# Reshaping a minibinder's interface with FliW

A phenylalanine on a strand, with a methionine just before it in the chain, marked this site on the flagellin level sensor protein FliW from Malaciobacter mytili. The starting binder, 67 residues long, met the site with two helices and their connecting loop. All structures and effects described here came from a structure prediction model rather than measurement, and real binding may differ.

Target sequence: MYIVKMPILGFDNNKNMNISKLDKNFAILQINEETNMHLLDSIAIKNLEIDIEDNFSKELELENTSHISIYFSIVINNPVSKSVVNLTAPIIVNEDKKLLGQYIINQPMKAMFLTMDELNTL

Starting binder: SYKELYELAAFAGHLPQKYGFASRELADIAEEIVEEVVKMPGLTSEEKQEIVEKRLEKAIEEEKKKQ

Predicted complex (target, then binder):
């Protein structure tokens, strides 16, 4: 069970959530009993750079030794290479403290949404 | 600001999860909707989210009918 420190957009009333790994690249965010969200682990994305603001890091209790996971919301398609990834607001997880929050990117991006095969050509 | 734009985009990107439908076309539509709505003066973030939700719901319904 993870405590939500910064709300998942559209699900502000959900203060506790679960994350279940499907495999190396994919997980499920269990928002509540009725709603799940697919997640792409950032390990699947080449050349990814995310600068997390200090205030966000403090709220999530991140330290240099913290075990963190970075996920992106993804909507799965057939084939999976056509799945659509939302790049604007990664979900950051403090695995040690069981805290998570959605971080909103505050610098220019080339695109807000990309398919998985588009991400591989970056 | 980029933060306001990307907050609205994150909200929009979660809607296909709720309705269970996504496509490259729908992603393009969502970006257009978000870019238009974020510029609207005199609206709260919640009001902008409501407009995005209504417009994207219509777009999702139209895409489902094409299947």
């Amino acid at each position: 069970m993870y405590i939500v420190k910064m709300p998942i957009l559209g699900f502000d009333n959900n203060k506790n959530m679960n994350i279940s790994k499907l495999d190396k690249n994919f997980a499920i965010l269990q928002i509540n009993e009725e709603t799940n969200m697919h997640l792409l682990d950032s390990i699947a994305i080449k050349n990814l750079e995310i600068d997390i603001e200090d205030n966000f890091s403090k709220e999530l209790e991140l330290e240099n030794t913290s075990h963190i996971s970075i996920y992106f919301s993804i909507v799965i398609n057939n084939p999976v290479s056509k799945s659509v990834v939302n790049l604007t607001a990664p979900i950051i997880v403090n695995e040690d403290k069981k805290l998570l929050g959605q971080y909103i990117i505050n610098q220019p991006m080339k695109a807000m949404f990309l398919t998985m095969d588009e991400l591989n050509t970056l | 600001s980029y933060k306001e734009l990307y907050e609205l985009a994150a909200f929009a990107g979660h809607l296909p999860q709720k309705y269970g439908f996504a496509s490259r076309e729908l992603a393009d539509i969502a970006e257009e909707i978000v870019e238009e709505v974020v510029k609207m003066p005199g609206l709260t973030s919640e009001e902008k989210q409501e407009i995005v939700e209504k417009r994207l719901e219509k777009a999702i319904e139209e895409e489902k009918k094409k299947q």

Each variant was made from, and compared with, the best design so far, called the reference.

## 1. H14E, A30L and E31Q

With H14E in helix 1 and A30L and E31Q in helix 2, the variant was predicted to bind worse. Binder His14 had hydrogen-bonded to target Gln102 and the Leu9 backbone; glutamate bonded to target Ser73 instead. Binder Leu30 still touched target Phe113, but Gln31 lost its hold on that residue. Either loss could have mattered.

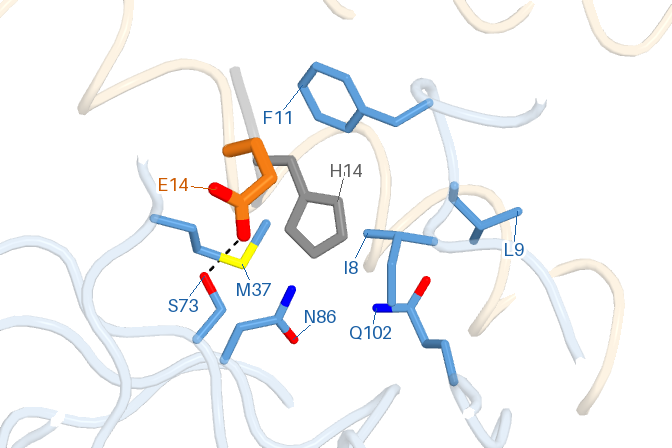
H14E near target Leu9, Met37, Ser73 and Gln102, with the old side chain gray, the new one orange and target residues blue. Dashes in these pictures mark polar contacts in a single prediction; the description keeps to bonds found in a majority of the models.

## 2. A9V, E31L and E35K

Combining A9V, E31L and E35K gave worse predicted binding. Binder Val9 reached target Phe113, but Leu31 could not make glutamate's hydrogen bonds to the target backbone at Met112 and Phe113. Binder Lys35 also drew away from Met112. The added hydrophobic surface may not have repaid these losses.

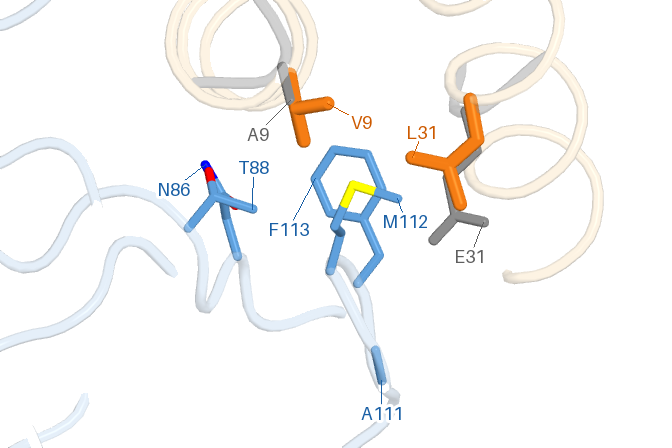
A9V and E31L beside target Thr88, Met112 and Phe113.

## 3. A22V

A22V, in the connecting loop, left predicted binding about the same. Valine kept the contact with target Val75 and the backbone hydrogen bond to Asn77, and added packing against Asn77 and Val84. This brought no evident benefit, and alanine stayed.

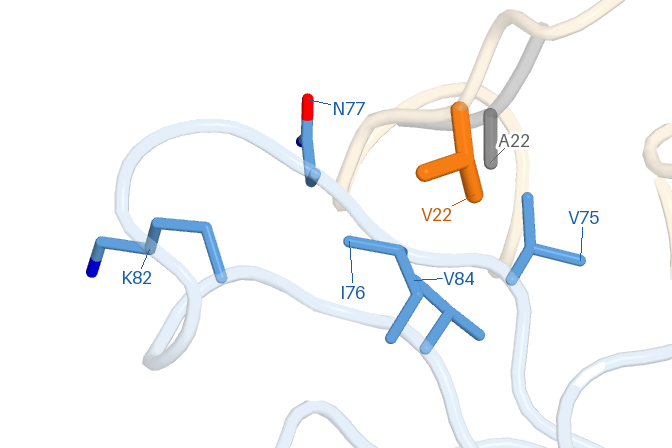
A22V among target Val75, Asn77 and Val84.

## 4. A10V

The helix 1 variant A10V was predicted to bind about as well as the reference, and was set aside. Either side chain rested against target Leu9. Small gains nearby may have been offset by binder His14 losing contacts with target Leu9, Met37 and Gln102.

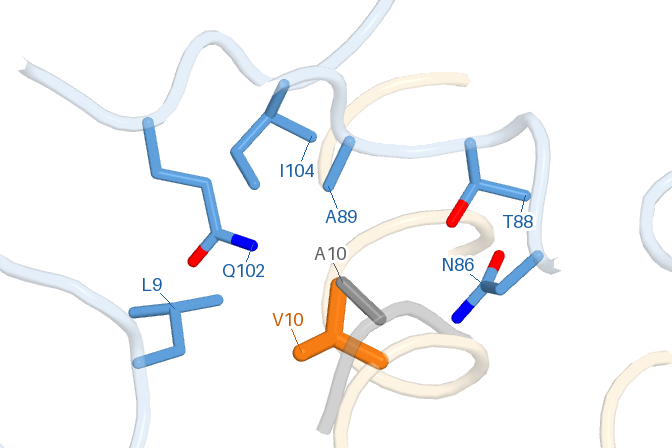
A10V near target Leu9, Thr88 and Gln102.

## 5. Y6E, F11Y and S23I

The variant carrying Y6E, F11Y and S23I was predicted to bind worse. It could not be placed reliably on FliW, so its contacts were unknown. In the reference, binder Tyr6 lay among target Thr88, Ile105, Met109 and Met112, binder Phe11 met target Leu9 and Gly10, and the loop's Ser23 was peripheral. Putting a charge in Tyr6's largely nonpolar surroundings was a plausible cause, though never tested alone.

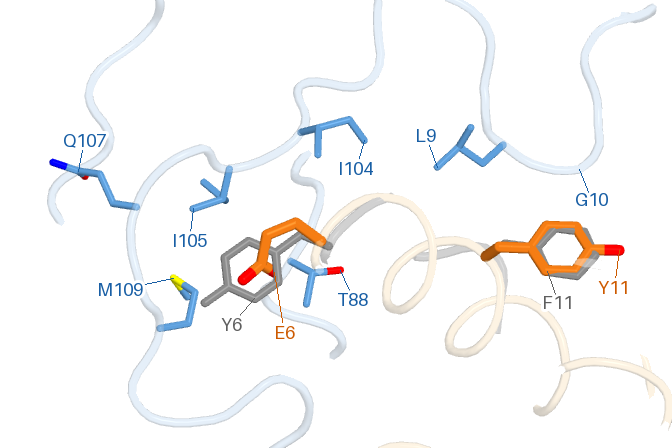
Y6E and F11Y with target Leu9, Gly10, Thr88, Ile105 and Met109.

## 6. P16F

P16F, in helix 1, was predicted to bind far better and became the reference. Proline had only grazed target Val75, whereas phenylalanine settled against target Phe113. Binder Ala27 also met Phe113, and binder His14 reached target Phe11, although some packing around target Leu9 and Gly10 was lost. Pairing the aromatic side chains probably buried more nonpolar surface, and removing proline may also have eased the helix.

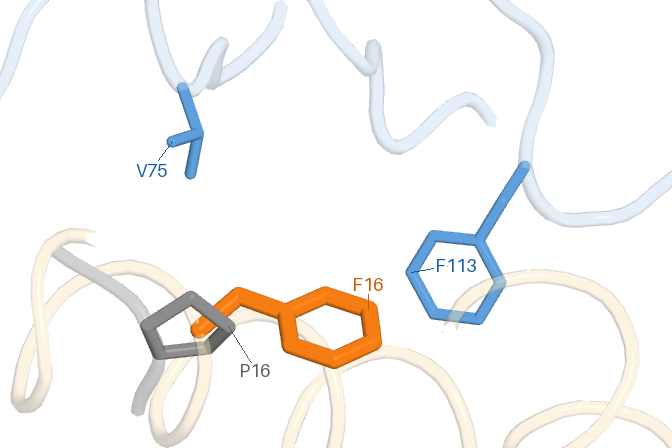
P16F with target Val75 and Phe113.

## 7. A27S

Predicted binding hardly moved with A27S in helix 2, and the reference stood. Serine touched target Phe113 as alanine had, suggesting that either small side chain fitted there.

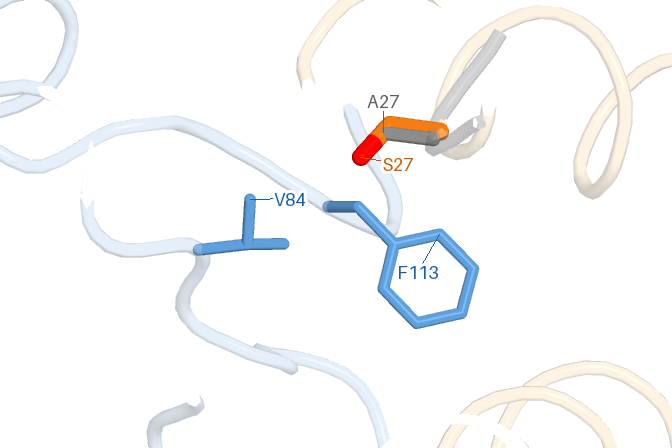
A27S near target Val84 and Phe113.

## 8. R24N

The helix 2 replacement R24N made predicted binding worse. Arginine had lain against target Thr115 and formed a salt bridge with Glu118. The shorter, neutral asparagine kept only the Thr115 contact, so the lost reach and charge pairing were the likely cost.

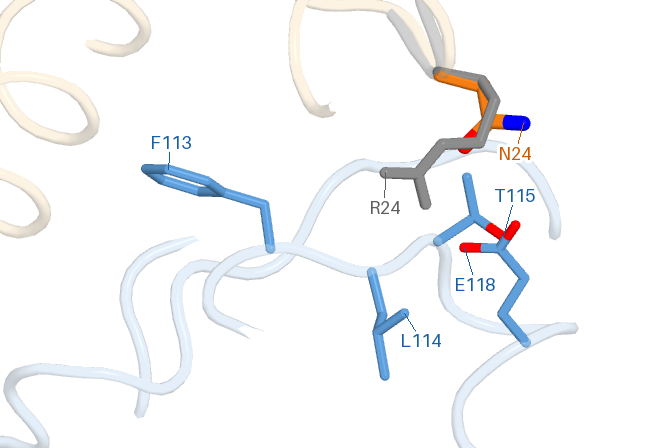
R24N beside target Thr115 and Glu118.

## 9. Y2M

Y2M, at the start of helix 1, made little difference to predicted binding and was not kept. Methionine retained target Gln107 and Pro108 but gave up Asn106, while binder Phe11 left target Leu9. The ring at this end seemed dispensable.

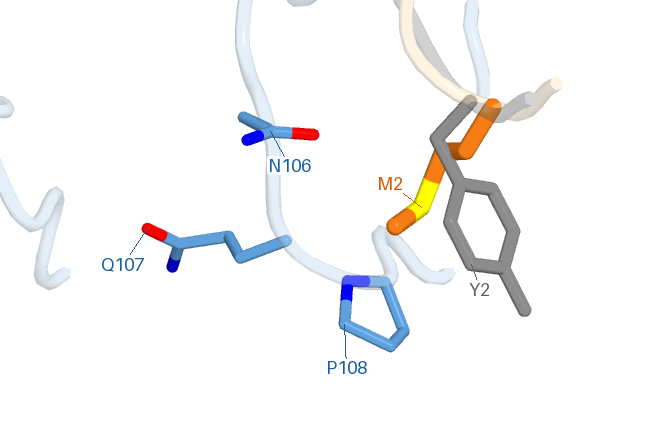
Y2M alongside target Asn106, Gln107 and Pro108.

## 10. F16I

With F16I, the design was predicted to bind far worse. Isoleucine missed target Phe113 and merely brushed Val75, much as proline had, and binder Ala27 lost Phe113 too. This argued that the earlier gain depended on phenylalanine's reach and flat ring, beyond simply removing proline or supplying a hydrophobic group.

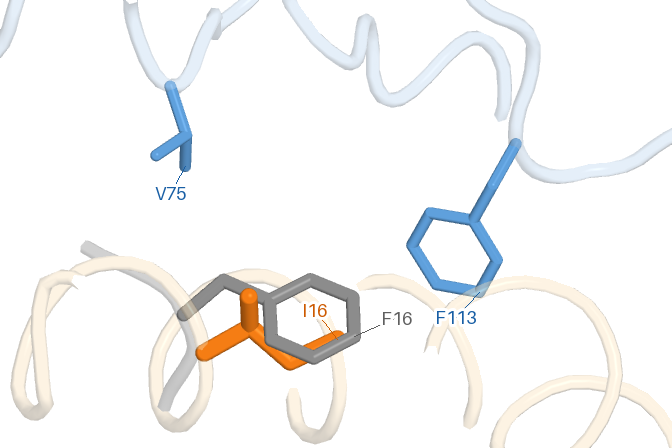
F16I with target Val75 and Phe113.

## 11. Y6V, A12I and R24Y

Together, Y6V, A12I and R24Y gave far worse predicted binding. Binder Val6 reached target Ile104 but lost tyrosine's contacts with Met109 and Met112, including the hydrogen bond to the Met109 backbone. Binder Tyr24 still touched target Glu118, without a salt bridge. These losses apparently outweighed the new packing of binder Ile12 against target Phe113, though their shares could not be separated.

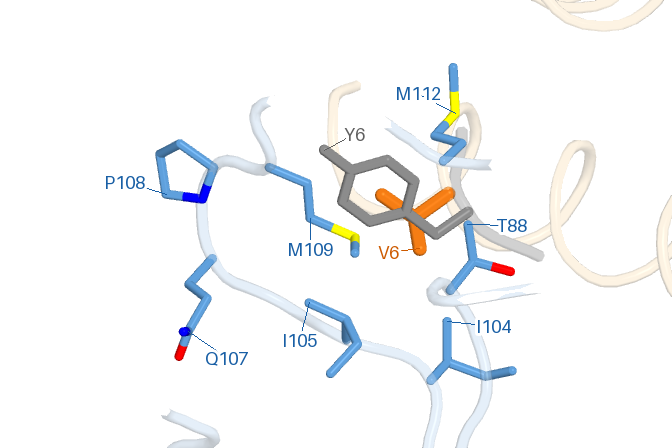
Y6V among target Thr88, Ile104, Ile105, Met109 and Met112.

## 12. K39E

The charge reversal K39E in helix 2 was predicted to bind much like the reference, which stayed in place. Neither side chain engaged FliW consistently, which probably explained the indifference.

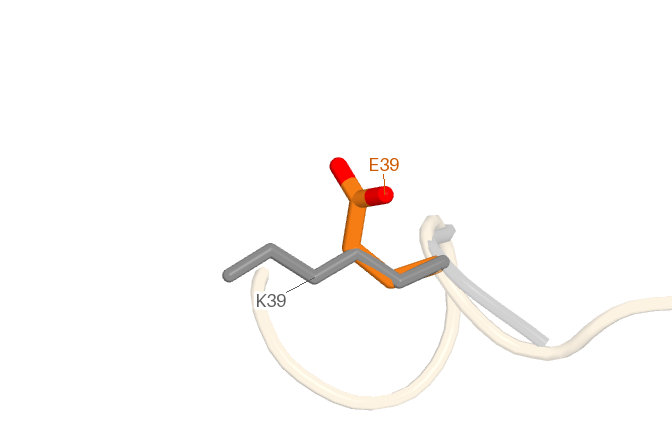
K39E, with no target residue close enough to be drawn.

## 13. A9G, A12R and F21K

Predicted binding was far worse for A9G, A12R and F21K. No dependable arrangement of the complex emerged, leaving only the old contacts to interpret. Binder Ala9 had nestled against target Thr88, Met112 and Phe113, while binder Ala12 and Phe21 had skimmed target Phe113 and Val75, respectively. Glycine could have loosened helix 1, and the new charges may have suited these nonpolar neighbours poorly.

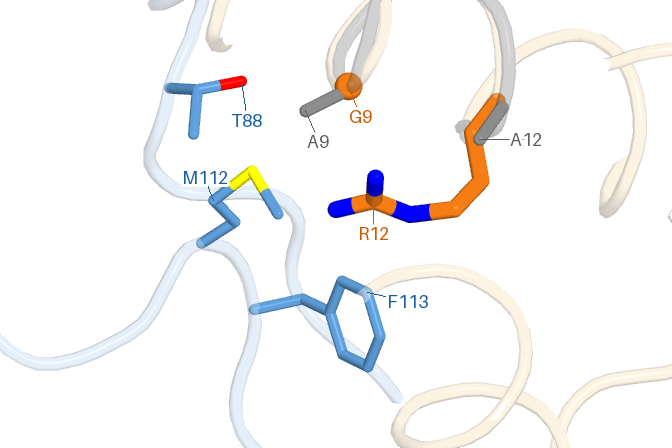
A9G and A12R near target Thr88, Met112 and Phe113.

## 14. H14Y

H14Y was predicted to bind better and joined P16F in the reference. Histidine had rested on target Phe11; tyrosine kept that contact and extended to target Gly10. Binder Ala12 also closed onto target Phe113. The larger ring probably covered the target loop more fully.

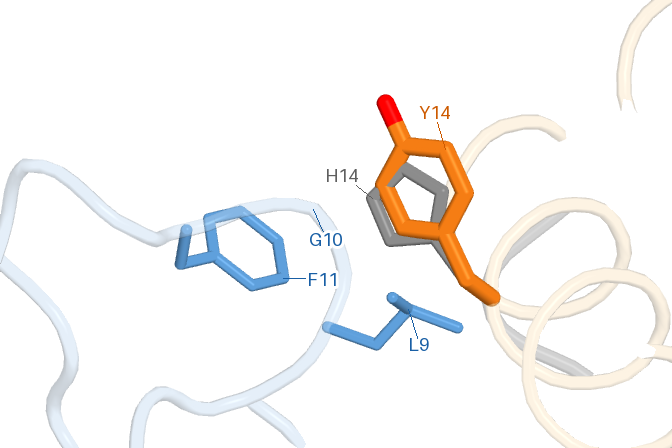
H14Y beside target Leu9, Gly10 and Phe11.

## 15. Q17F, Y19S and S23T

Adding Q17F, Y19S and S23T gave better predicted binding, and all three were carried forward. In helix 1, binder Gln17 had touched target Met37 and hydrogen-bonded to the Ile74 backbone. Phenylalanine traded that bond for broader contact with target Phe11, Thr35, Asn36 and Met37. Binder position 19 stayed off the interface, and position 23 remained at the fringe of target Val84. Elsewhere, binder Glu7 met target Ile104 and binder Val34 met target Met112, while binder Tyr6 lost a backbone hydrogen bond to target Thr88. The new ring was a plausible contributor, but no variant isolated it.

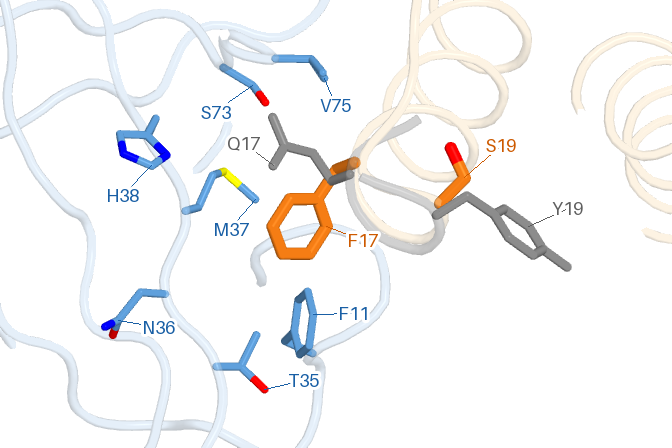
Q17F and Y19S with target Phe11, Thr35, Asn36 and Met37.

## 16. E7K

E7K in helix 1 left predicted binding essentially unchanged and was not adopted. Glutamate had leaned on target Ile104, which lysine scarcely reached, so that contact seemed to matter little.

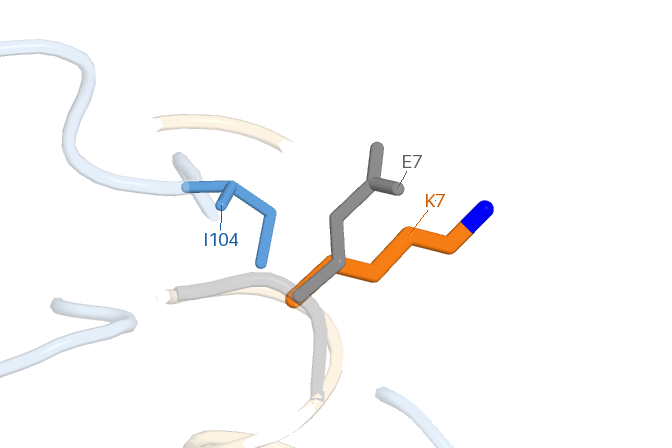
E7K near target Ile104.

## The final design and what FliW wants

The best design was variant 15, carrying H14Y, P16F, Q17F, Y19S and S23T. It was predicted to bind far better than the starting binder, with a confidently modelled interface.

Final binder: SYKELYELAAFAGYLFFKSGFATRELADIAEEIVEEVVKMPGLTSEEKQEIVEKRLEKAIEEEKKKQ

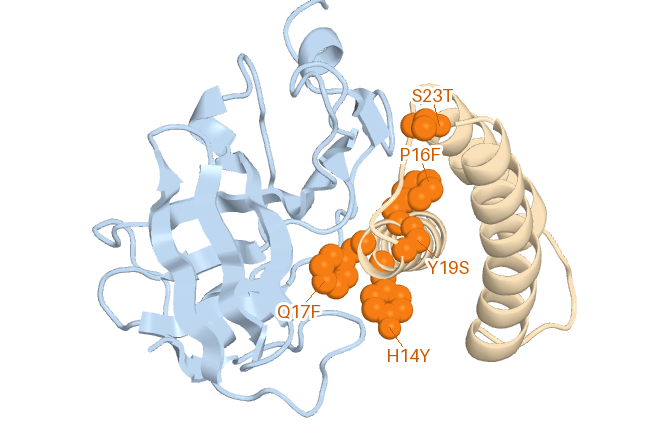
The final complex, with FliW pale blue, the binder pale orange and side chains that differ from the start as orange spheres.

The predictions favored aromatic side chains on helix 1 facing the target's own rings. The clearest case was binder Phe16 against target Phe113, followed by binder Tyr14 over the target loop from Leu9 to Phe11. Binder Phe17 beside target Met37 was supported only as part of a group. On helix 2, the predictions preferred a long, positive side chain, Arg24, opposite target Glu118.

Less directly, the combined replacements favored keeping binder Tyr6 against target Met109 and Met112, alanine at binder position 9, and binder Glu31 bonded to the target backbone. Changes to avoid were exchanging the ring at position 16 for isoleucine, removing the salt bridge and, more tentatively, placing charges against nonpolar patches. The single replacements tried at binder positions 2, 7, 10, 22, 27 and 39 were tolerated but offered no predicted gain.